The target was exodeoxyribonuclease III from Alphaproteobacteria.

Target sequence: MAFRTGIWNVNSVKARLPHLLDWLKRDMPEIVLLQETKCTDDAFPAMELEELGYNLALHGEKSYNGVAILSKFPLEDVRRGLPGEDQFGHARYIEAVANLPGRAVRVASVYVPNGQNLDSDKFPYKLHFLERLGAHLLALLAYEEMLIVGGDYNVAPYPADVYDPARLDGNVCYHPEERARIRAILHLGFYDGFRLINPPPEGTHGGGEYTFWDYRAASFEANRGWRIDYPLLSPQAADALRDCVIVKTLRGLDKPSDHAPLLASFADAREG

Starting binder sequence: RRRRSRSSRRAERRARRRELRIELAFLAMMIRMALDRMRRAARSGGDGDDEREVAEQLLKLLRAFAETMRELDEVEEE

Predicted complex (target, then binder):
């Protein structure tokens, strides 16, 4: 069957629950990948989402981080954390197989560390996380599956993905070392689903489409944004991709997340 | 020590770019070979030790690939 995948850093699922429920009722995506849930699994608002028909796979922690998969179809093979992570690792990655009619789709929700600033030990930690993520994703390509890894990557891959690439070059989330690690994943077999549908325009200088705007300095009103949320796709998923849009209206609500969702649309399996 | 001309610096940049692209092609080949090993192990019912070894190899290769891409981007900035 054809299906849609939502991707959203909610910046607290409890705080955004009204916006999340309204969006899910409107667009009714079959799969939803959430980041920054900011609650433990026990505190997650499961009932409200289950009433909309979603099965849940959760990997949260108190106050910080947290990732989730919502699916209107059964979830199997749920894996929490990247390989080699223990129970004391941050809740930044969850993966599962969604069993849709006539097809199985491997999906993952990822929340890459922000990196804080260049002088912090958080920046080397971010680079190492990107390397571990890349190695895991490349290993998954060996299975030749439909794979959708949606998330907040905290990296703008292209100049078109930041509002002022000349000024921002070298800053966290638009640093050459971060871009190199994302671009390596892309070069080695993955596709950026947004850019597959929406190629970067020439000479971008603040008129682009973004997924994140700082709360401060009227950044949303001035469109001073960053595209740091996107689906990375296996070749099989990329072949089925038909559309990928940013749902900017959710960023404009009262007390919004600082991120807007994406909605990626995938065609039905080849009819046989 | 003689100062280098503008055309000599351009020639050096072009040579460095070719060198880095060759390195990327070699690393990509090694990565594809490692992925083929992983795929064969998965089909044969390989154990977790084989998959862990390939994952460690892929981590090292991916890091080298990303570092080489960063160097290439730097050379191309002029």
């Amino acid at each position: 069957m054809a299906f849609r995948t939502g991707i959203w850093n909610v910046n607290s699922v409890k705080a955004r629950l009204p916006h999340l429920l309204d969006w899910l009722k409107r667009d009714m995506p079959e799969i939803v990948l959430l980041q920054e849930t900011k609650c433990t699994d026990d505190a997650f608002p499961a009932m409200e989402l289950e009433e909309l028909g979603y099965n849940l796979a959760l990997h949260g922690e108190k106050s910080y981080n947290g990732v989730a998969i919502l699916s209107k179809f059964p979830l199997e093979d749920v894996r929490r954390g990247l390989p080699g992570e223990d129970q004391f690792g941050h809740a930044r990655y969850i993966e599962a197989v969604a069993n849709l009619p006539g097809r199985a789709v491997r999906v993952a929700s990822v929340y890459v560390p922000n990196g804080q600033n260049l002088d912090s030990d958080k920046f080397p930690y971010k680079l190492h996380f990107l390397e571990r993520l890349g190695a895991h994703l490349l290993a998954l390509l060996a299975y030749e599956e439909m794979l959708i890894v949606g998330g907040d990557y905290n990296v703008a891959p292209y100049p078109a993905d930041v509002y002022d690439p000349a000024r921002l070059d070298g800053n966290v989330c638009y640093h050459p070392e971060e871009r190199a690690r994302i671009r390596a994943i892309l070069h080695l077999g993955f596709y950026d689903g947004f850019r597959l549908i929406n190629p970067p325009p020439e000479g971008t200088h603040g008129g682009g489409e973004y997924t994140f705007w700082d709360y401060r300095a009227a950044s949303f009103e001035a469109n001073r944004g960053w595209r740091i949320d996107y689906p990375l796709l296996s070749p099989q998923a990329a072949d089925a991709l038909r559309d990928c849009v940013i749902v900017k209206t959710l960023r404009g609500l009262d007390k919004p997340s600082d991120h807007a969702p994406l909605l990626a649309s995938f065609a039905d399996a080849r009819e046989g | 020590r003689r100062r280098r001309s503008r055309s000599s610096r351009r020639a050096e940049r072009r040579a460095r770019r070719r060198e880095l692209r060759i390195e990327l092609a070699f690393l990509a080949m090694m990565i594809r070979m490692a992925l083929d090993r992983m795929r064969r192990a998965a089909r044969s019912g390989g154990d977790g030790d084989d998959e862990r070894e390939v994952a460690e190899q892929l981590l090292k290769l991916l890091r080298a690939f990303a570092e080489t891409m960063r160097e290439l981007d730097e050379v191309e900035e002029e």

All structures and effects on binding described here were computed from models rather than measured.

The first design made the edit Met38→Phe in helix 1 of the binder, where methionine grazed the target's Ala139, Ala142 and Tyr143. The predicted effect was neutral, and the starting sequence remained the baseline. The binder adopted a different pose, in which Phe38 had no lasting contact, so the contacts did not explain the unchanged outcome.

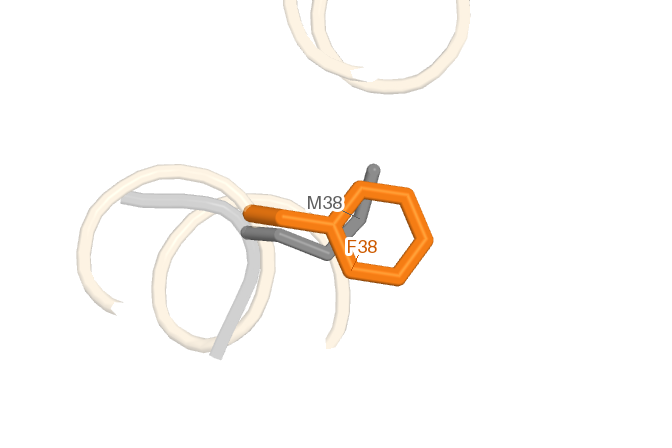
Met38→Phe, with the old binder laid onto the new pose (old side chain gray, new orange); target residues, blue in other close-ups, are too distant to appear. Throughout, dashed lines are the polar contacts of just the one model drawn; the text counts only contacts that most of the models share.

Leu59→His + Phe65→Lys + Ala66→Phe + Met69→Asp altered binder helix 2. Leu59 had packed against the target's Glu131, Arg132 and Ala135, Phe65 against Ala184, His187 and Leu188, Ala66 against Arg181, and Met69 against Arg183 and Ala184. The combination was computed to be strongly unfavorable. No reliable pose emerged; charges placed against a largely nonpolar patch may have contributed, although no edit was tested separately.

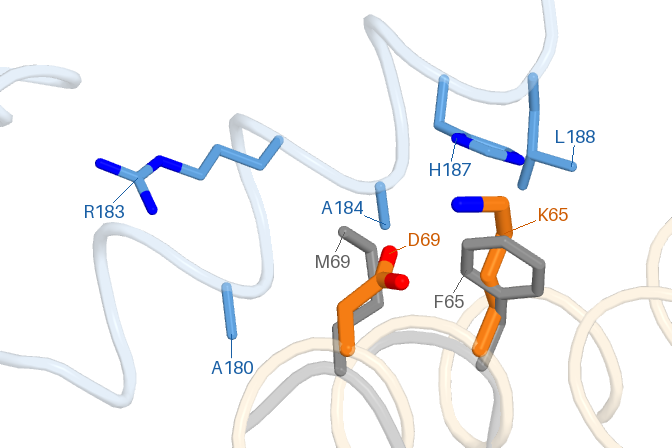
Phe65→Lys + Met69→Asp, laid onto the earlier pose beside target Ala180, Arg183, Ala184, His187 and Leu188.

Met69→Val changed only the methionine lying against target Arg183 and Ala184. The predicted effect was positive, and this design became the baseline. Val69 packed against target Ala180 and His187 instead, while packing shifted around target Ala135 and Ala139 and the binder's Arg39 lost its salt bridge to target Glu144. A short nonpolar side chain probably fitted this alanine-rich surface better than a long, flexible one.

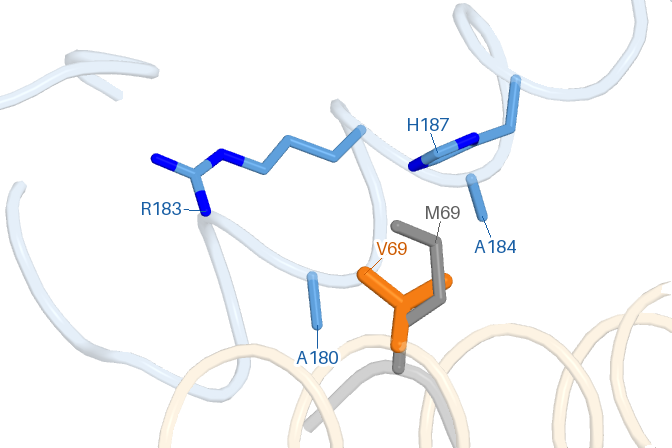
Met69→Val with target Ala180, Arg183, Ala184 and His187.

Ala55→Phe + Leu59→Val lay earlier in helix 2, where Ala55 had no stable partner and Leu59 touched target Glu131 and Arg132. The pair was computed to be favorable and was carried forward. Phe55 reached target Pro83, Arg132, Ala135 and His136, and Val59 kept the leucine's partners. The binder also gained a salt bridge from Glu56 to target Arg132 and a hydrogen bond from Arg63 to target His128. The ring plausibly covered surface beyond alanine's reach, but its contribution was not separated from the valine's.

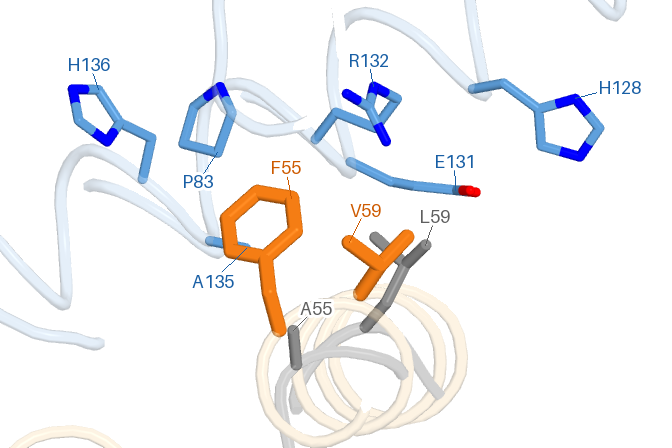
Ala55→Phe + Leu59→Val with target Pro83, His128, Glu131, Arg132, Ala135 and His136.

Arg70→Leu replaced a helix 2 arginine that lay against target Pro176, Glu177 and Ala180 and formed a salt bridge with the glutamate. Its predicted effect was strongly negative. The binder moved to another pose, leaving Leu70 without a steady partner. Arginine offers both a long stem for packing and a positive tip, and this combination probably helped to position the helix.

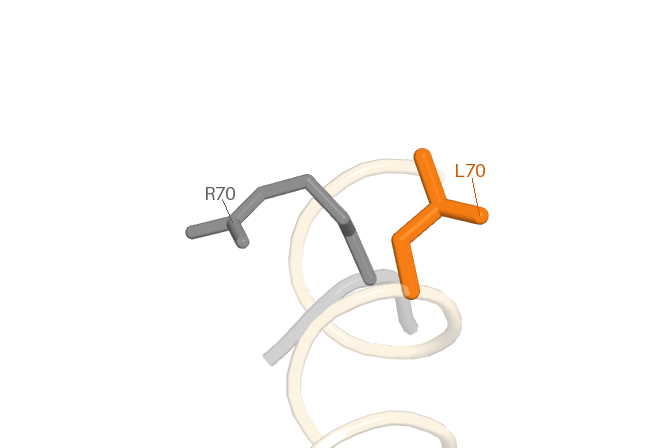
Arg70→Leu, with the old binder laid onto the new pose and no target residue near enough to draw.

Ser5→Val + Arg9→Thr + Arg16→Tyr + Asp49→Ala involved the binder's opening loop and both helices, at positions with no persistent target contact. The design was computed to be unfavorable. Tyr16 met target Arg183 in an altered pose, suggesting that edits outside an interface can encourage a competing arrangement.

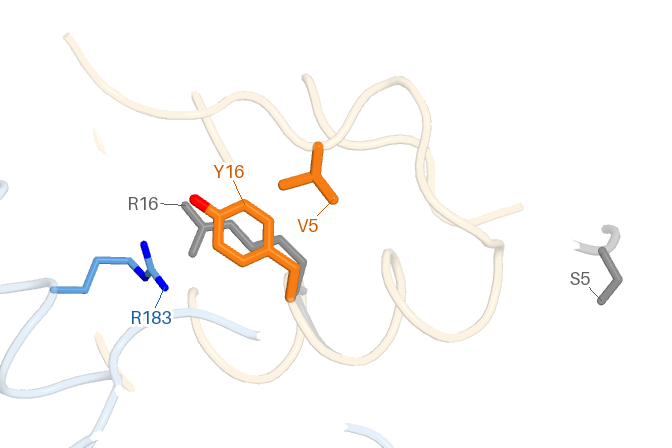
Ser5→Val + Arg16→Tyr with target Arg183, the old binder laid onto the new pose.

Ile31→Val + Met38→Ser + Arg63→Leu + Val69→Ile spanned both binder helices. Ile31 had touched target Leu188, Met38 had touched Ala139, and Val69 had rested on Ala180 and His187; Arg63 had formed a salt bridge with target Glu131 and a hydrogen bond with His128. A large negative effect was predicted. The pose changed, and none of the new residues held a contact. Lost polar pairing and altered packing were both possible causes.

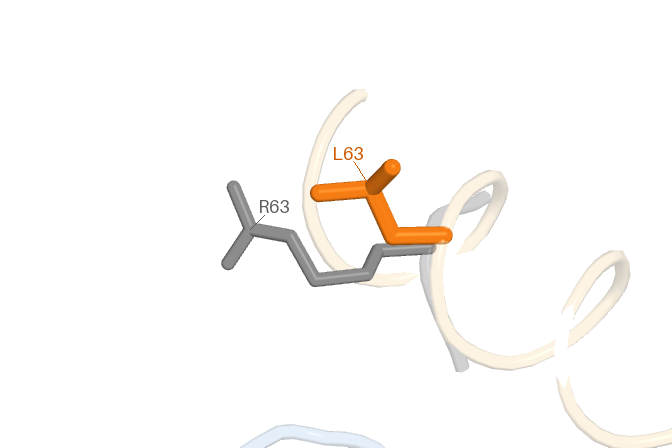
Arg63→Leu, with the old binder overlaid on the new pose and no target residue in drawing range.

Glu56→Leu exchanged the helix 2 glutamate paired with target Arg132 for a nonpolar residue. This was computed to be highly unfavorable. The binder settled differently, with Leu56 making no stable contact. Leucine cannot pair with arginine's charged group, and an extra hydrophobic side chain here may also have favored another orientation.

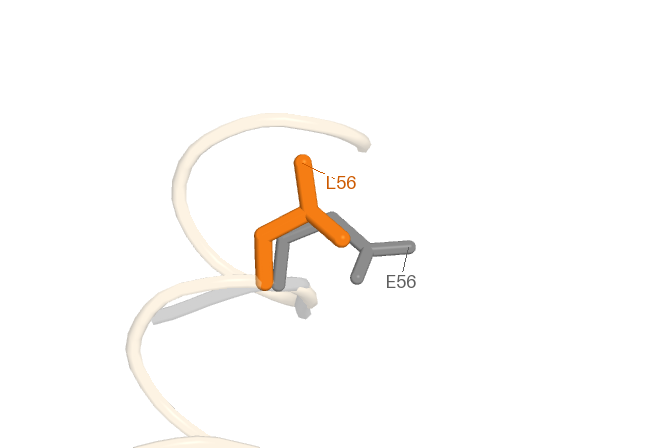
Glu56→Leu, with the old binder laid onto the new pose and no target residue close enough to show.

In Ala28→Glu + Leu58→Tyr, the helix 1 alanine had only brushed target Leu188, while the helix 2 leucine had packed against target Ala135. The predicted effect was strongly negative. The binder could not be placed with confidence, so any explanation was tentative: tyrosine may have been too bulky, or glutamate poorly suited to a nonpolar neighbor.

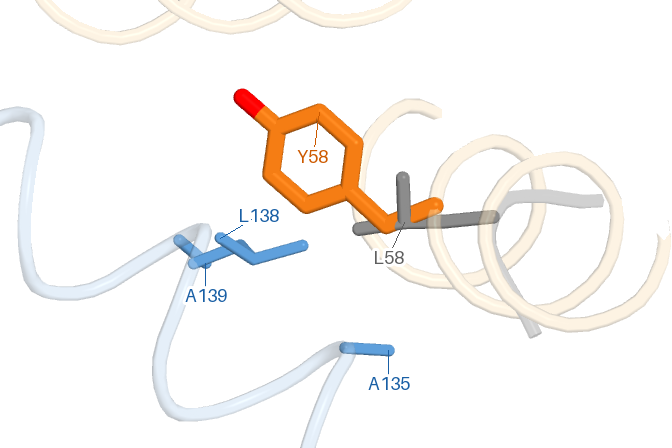
Leu58→Tyr with target Ala135, Leu138 and Ala139.

Phe55→Ala + Val69→Arg replaced the ring lying on target Pro83, Arg132, Ala135 and His136, together with the valine on target Ala180 and His187. The result was computed to be very unfavorable, and no dependable pose was found. Alanine presumably gave up the ring's packing, while arginine brought bulk and positive charge near target Arg183. Either could have accounted for the loss.

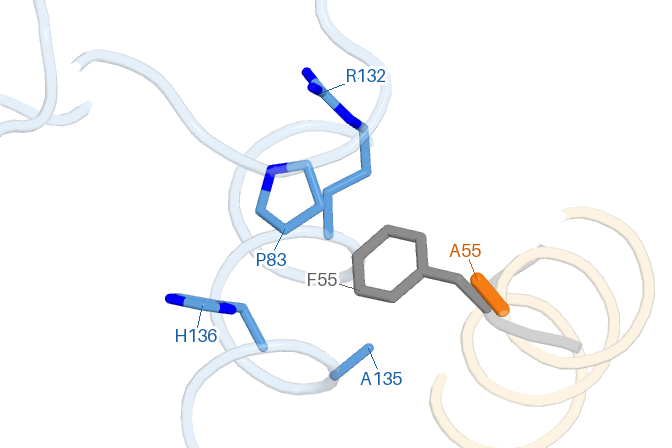
Phe55→Ala with target Pro83, Arg132, Ala135 and His136.

Another design combined Leu35→Ile + Arg39→His + Ala66→Asn + Val69→Met. In helix 1, Leu35 had contacted target Leu138 and Ala139, and Arg39 had grazed Ala142; in helix 2, Ala66 had met target Arg181, and Val69 had met Ala180 and His187. The predicted effect was large and negative. Ile35 and Asn66 kept the same partners, His39 reached target Tyr143 and Met69 shifted to target Ala184, while binder Val59 lost target Glu131. The direction agreed with the earlier preference for valine over methionine, but these modest contact changes did not explain the size.

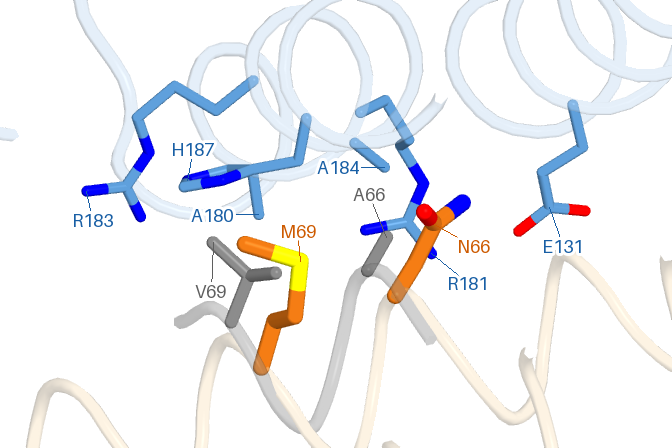
Ala66→Asn + Val69→Met with target Glu131, Ala180, Arg181, Arg183, Ala184 and His187.

Ile31→Trp + Leu58→Phe + Leu62→Ala + Phe65→Met redistributed the binder's nonpolar bulk. Ile31 had rested on target Leu188, Leu58 on Ala135, Leu62 on Glu131 and Gly134, and Phe65 on Ala184, His187 and Leu188. The set was computed to be strongly unfavorable. Trp31 and Phe58 additionally reached target Leu138 and Ala139, respectively, but Ala62 made only glancing contact and Met65 retained only Leu188. The polar links to target Arg132 and His128 disappeared, although the bridge to Glu144 returned. Added bulk at some positions apparently did not compensate for thinner packing at others.

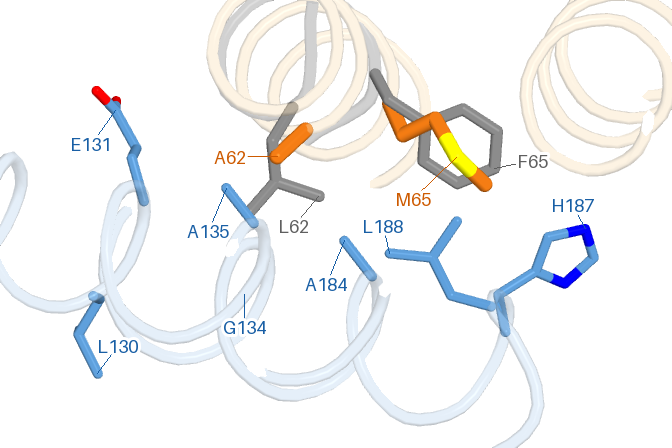
Leu62→Ala + Phe65→Met with target residues including Glu131, Gly134, Ala184, His187 and Leu188.

Ala25→Arg + Leu58→Ile + Leu62→Val + Phe65→Tyr paired an edit at a noncontacting helix 1 position with others in helix 2. There, Leu58 had touched target Ala135, Leu62 had touched Glu131 and Gly134, and Phe65 had covered Ala184, His187 and Leu188. A positive effect was predicted, and all four edits entered the baseline. Ile58 and Tyr65 preserved their predecessors' contacts, Val62 moved onto target Ala135, and Arg25 remained unengaged; binder Ala66 also gained target Ala180. Compact branched residues beside a retained ring may have seated the helix better, though no single edit could be credited.

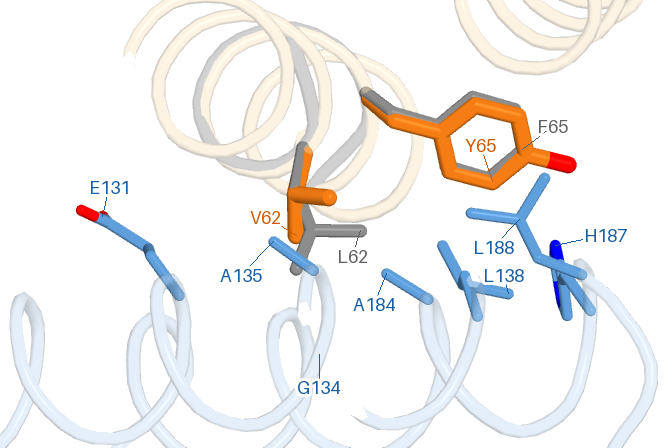
Leu62→Val + Phe65→Tyr with target Glu131, Gly134, Ala135, Leu138, Ala184, His187 and Leu188.

Asp47→Ser + Glu53→Ala + Glu56→Asn + Glu67→Asp changed acidic residues in the binder's connecting loop and helix 2. Asp47 and Glu53 had lacked stable partners, Glu56 had paired with target Arg132, and Glu67 had lightly touched target Arg181. The design was computed to be roughly neutral and was not retained. Asn56 only brushed target Gly84, which binder Phe55 now also contacted. Asp67 formed a salt bridge with target Arg181 but lay near the like charge of Glu177. Gains and losses may have cancelled; in this setting, the bridge to Arg132 was dispensable.

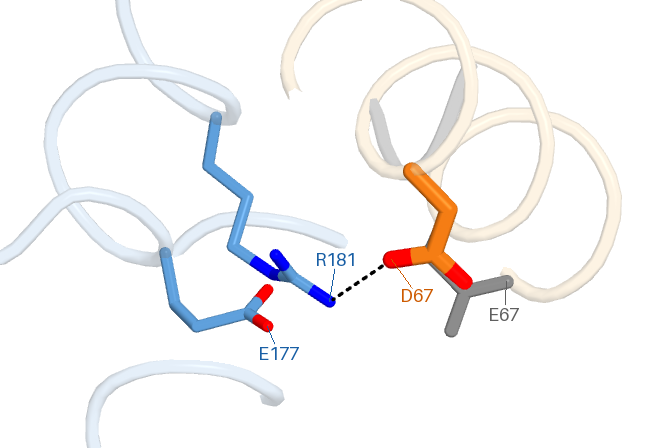
Glu67→Asp with target Glu177 and Arg181.

Arg52→Ala shortened a helix 2 side chain that had no lasting contact with the target. Essentially no change was predicted, and the baseline stood. Ala52 likewise found no partner, although binder Phe55 picked up contact with target Arg132. The position probably contributed little to the interface.

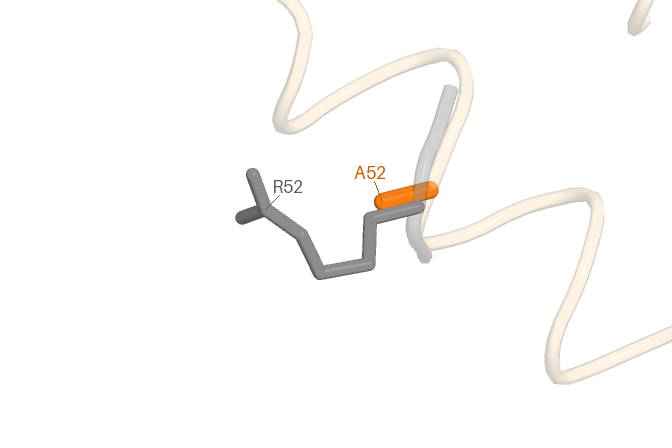
Arg52→Ala, with no target residue near enough to draw.

Arg39→Tyr + Phe55→Leu + Val69→Thr + Arg70→Ala reached across the binding face. Arg39 had packed against target Ala142, Phe55 against Pro83, Ala135 and His136, Val69 against Ala180 and His187, and Arg70 against Pro176 and its salt-bridge partner Glu177. The predicted effect was strongly negative. In the different pose that resulted, none of the substituted residues kept a steady contact. This resembled the earlier removal of Arg70, although the other edits may have shared responsibility.

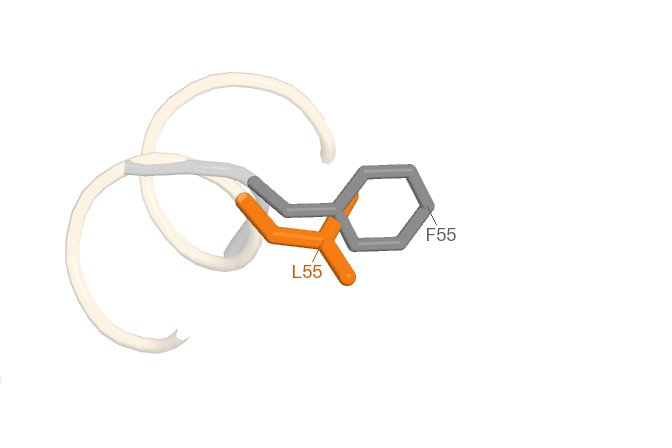
Phe55→Leu, with the old binder laid onto the new pose and no target residue close enough to appear.

The best design overall carried Ala25→Arg + Ala55→Phe + Leu58→Ile + Leu59→Val + Leu62→Val + Phe65→Tyr + Met69→Val. It was computed to be far more favorable than the starting binder, and its interface was predicted with confidence.

Final binder sequence: RRRRSRSSRRAERRARRRELRIELRFLAMMIRMALDRMRRAARSGGDGDDEREVFEQIVKLVRAYAETVRELDEVEEE

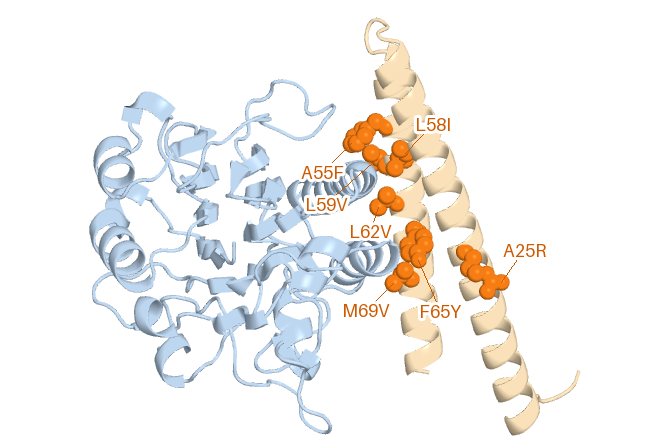
The final complex, with the target pale blue, the binder pale orange and side chains that differ from the start as orange spheres.

Against this target, the predictions favored a binder whose second helix laid compact nonpolar side chains on an alanine-rich surface: Ile58 and Val62 on target Ala135, Val59 on Glu131 and Arg132, and Ala66 and Val69 around Ala180. Aromatic residues covered the neighboring patches, with binder Phe55 at target Pro83 and His136 and binder Tyr65 at target Ala184, His187 and Leu188. Helix 1 added nonpolar support through Ile31, Leu35 and Met38. Of the retained edits, only Met69→Val was tested alone; the rest were supported as combinations.

The predictions also favored complementary charges around this core, most clearly binder Arg70 against target Glu177, accompanied by binder Arg63 against target Glu131 and binder Asp73 against target Arg183. Binder position 56 appeared to suit a polar residue, whether or not it formed a salt bridge. The clearest choices to avoid were leucine at position 56 or 70. With less certainty, because the edits came in groups, the predictions also disfavored charged residues at binder positions 65 and 69, aromatic bulk at 58, and loss of the rings at 55 and 65.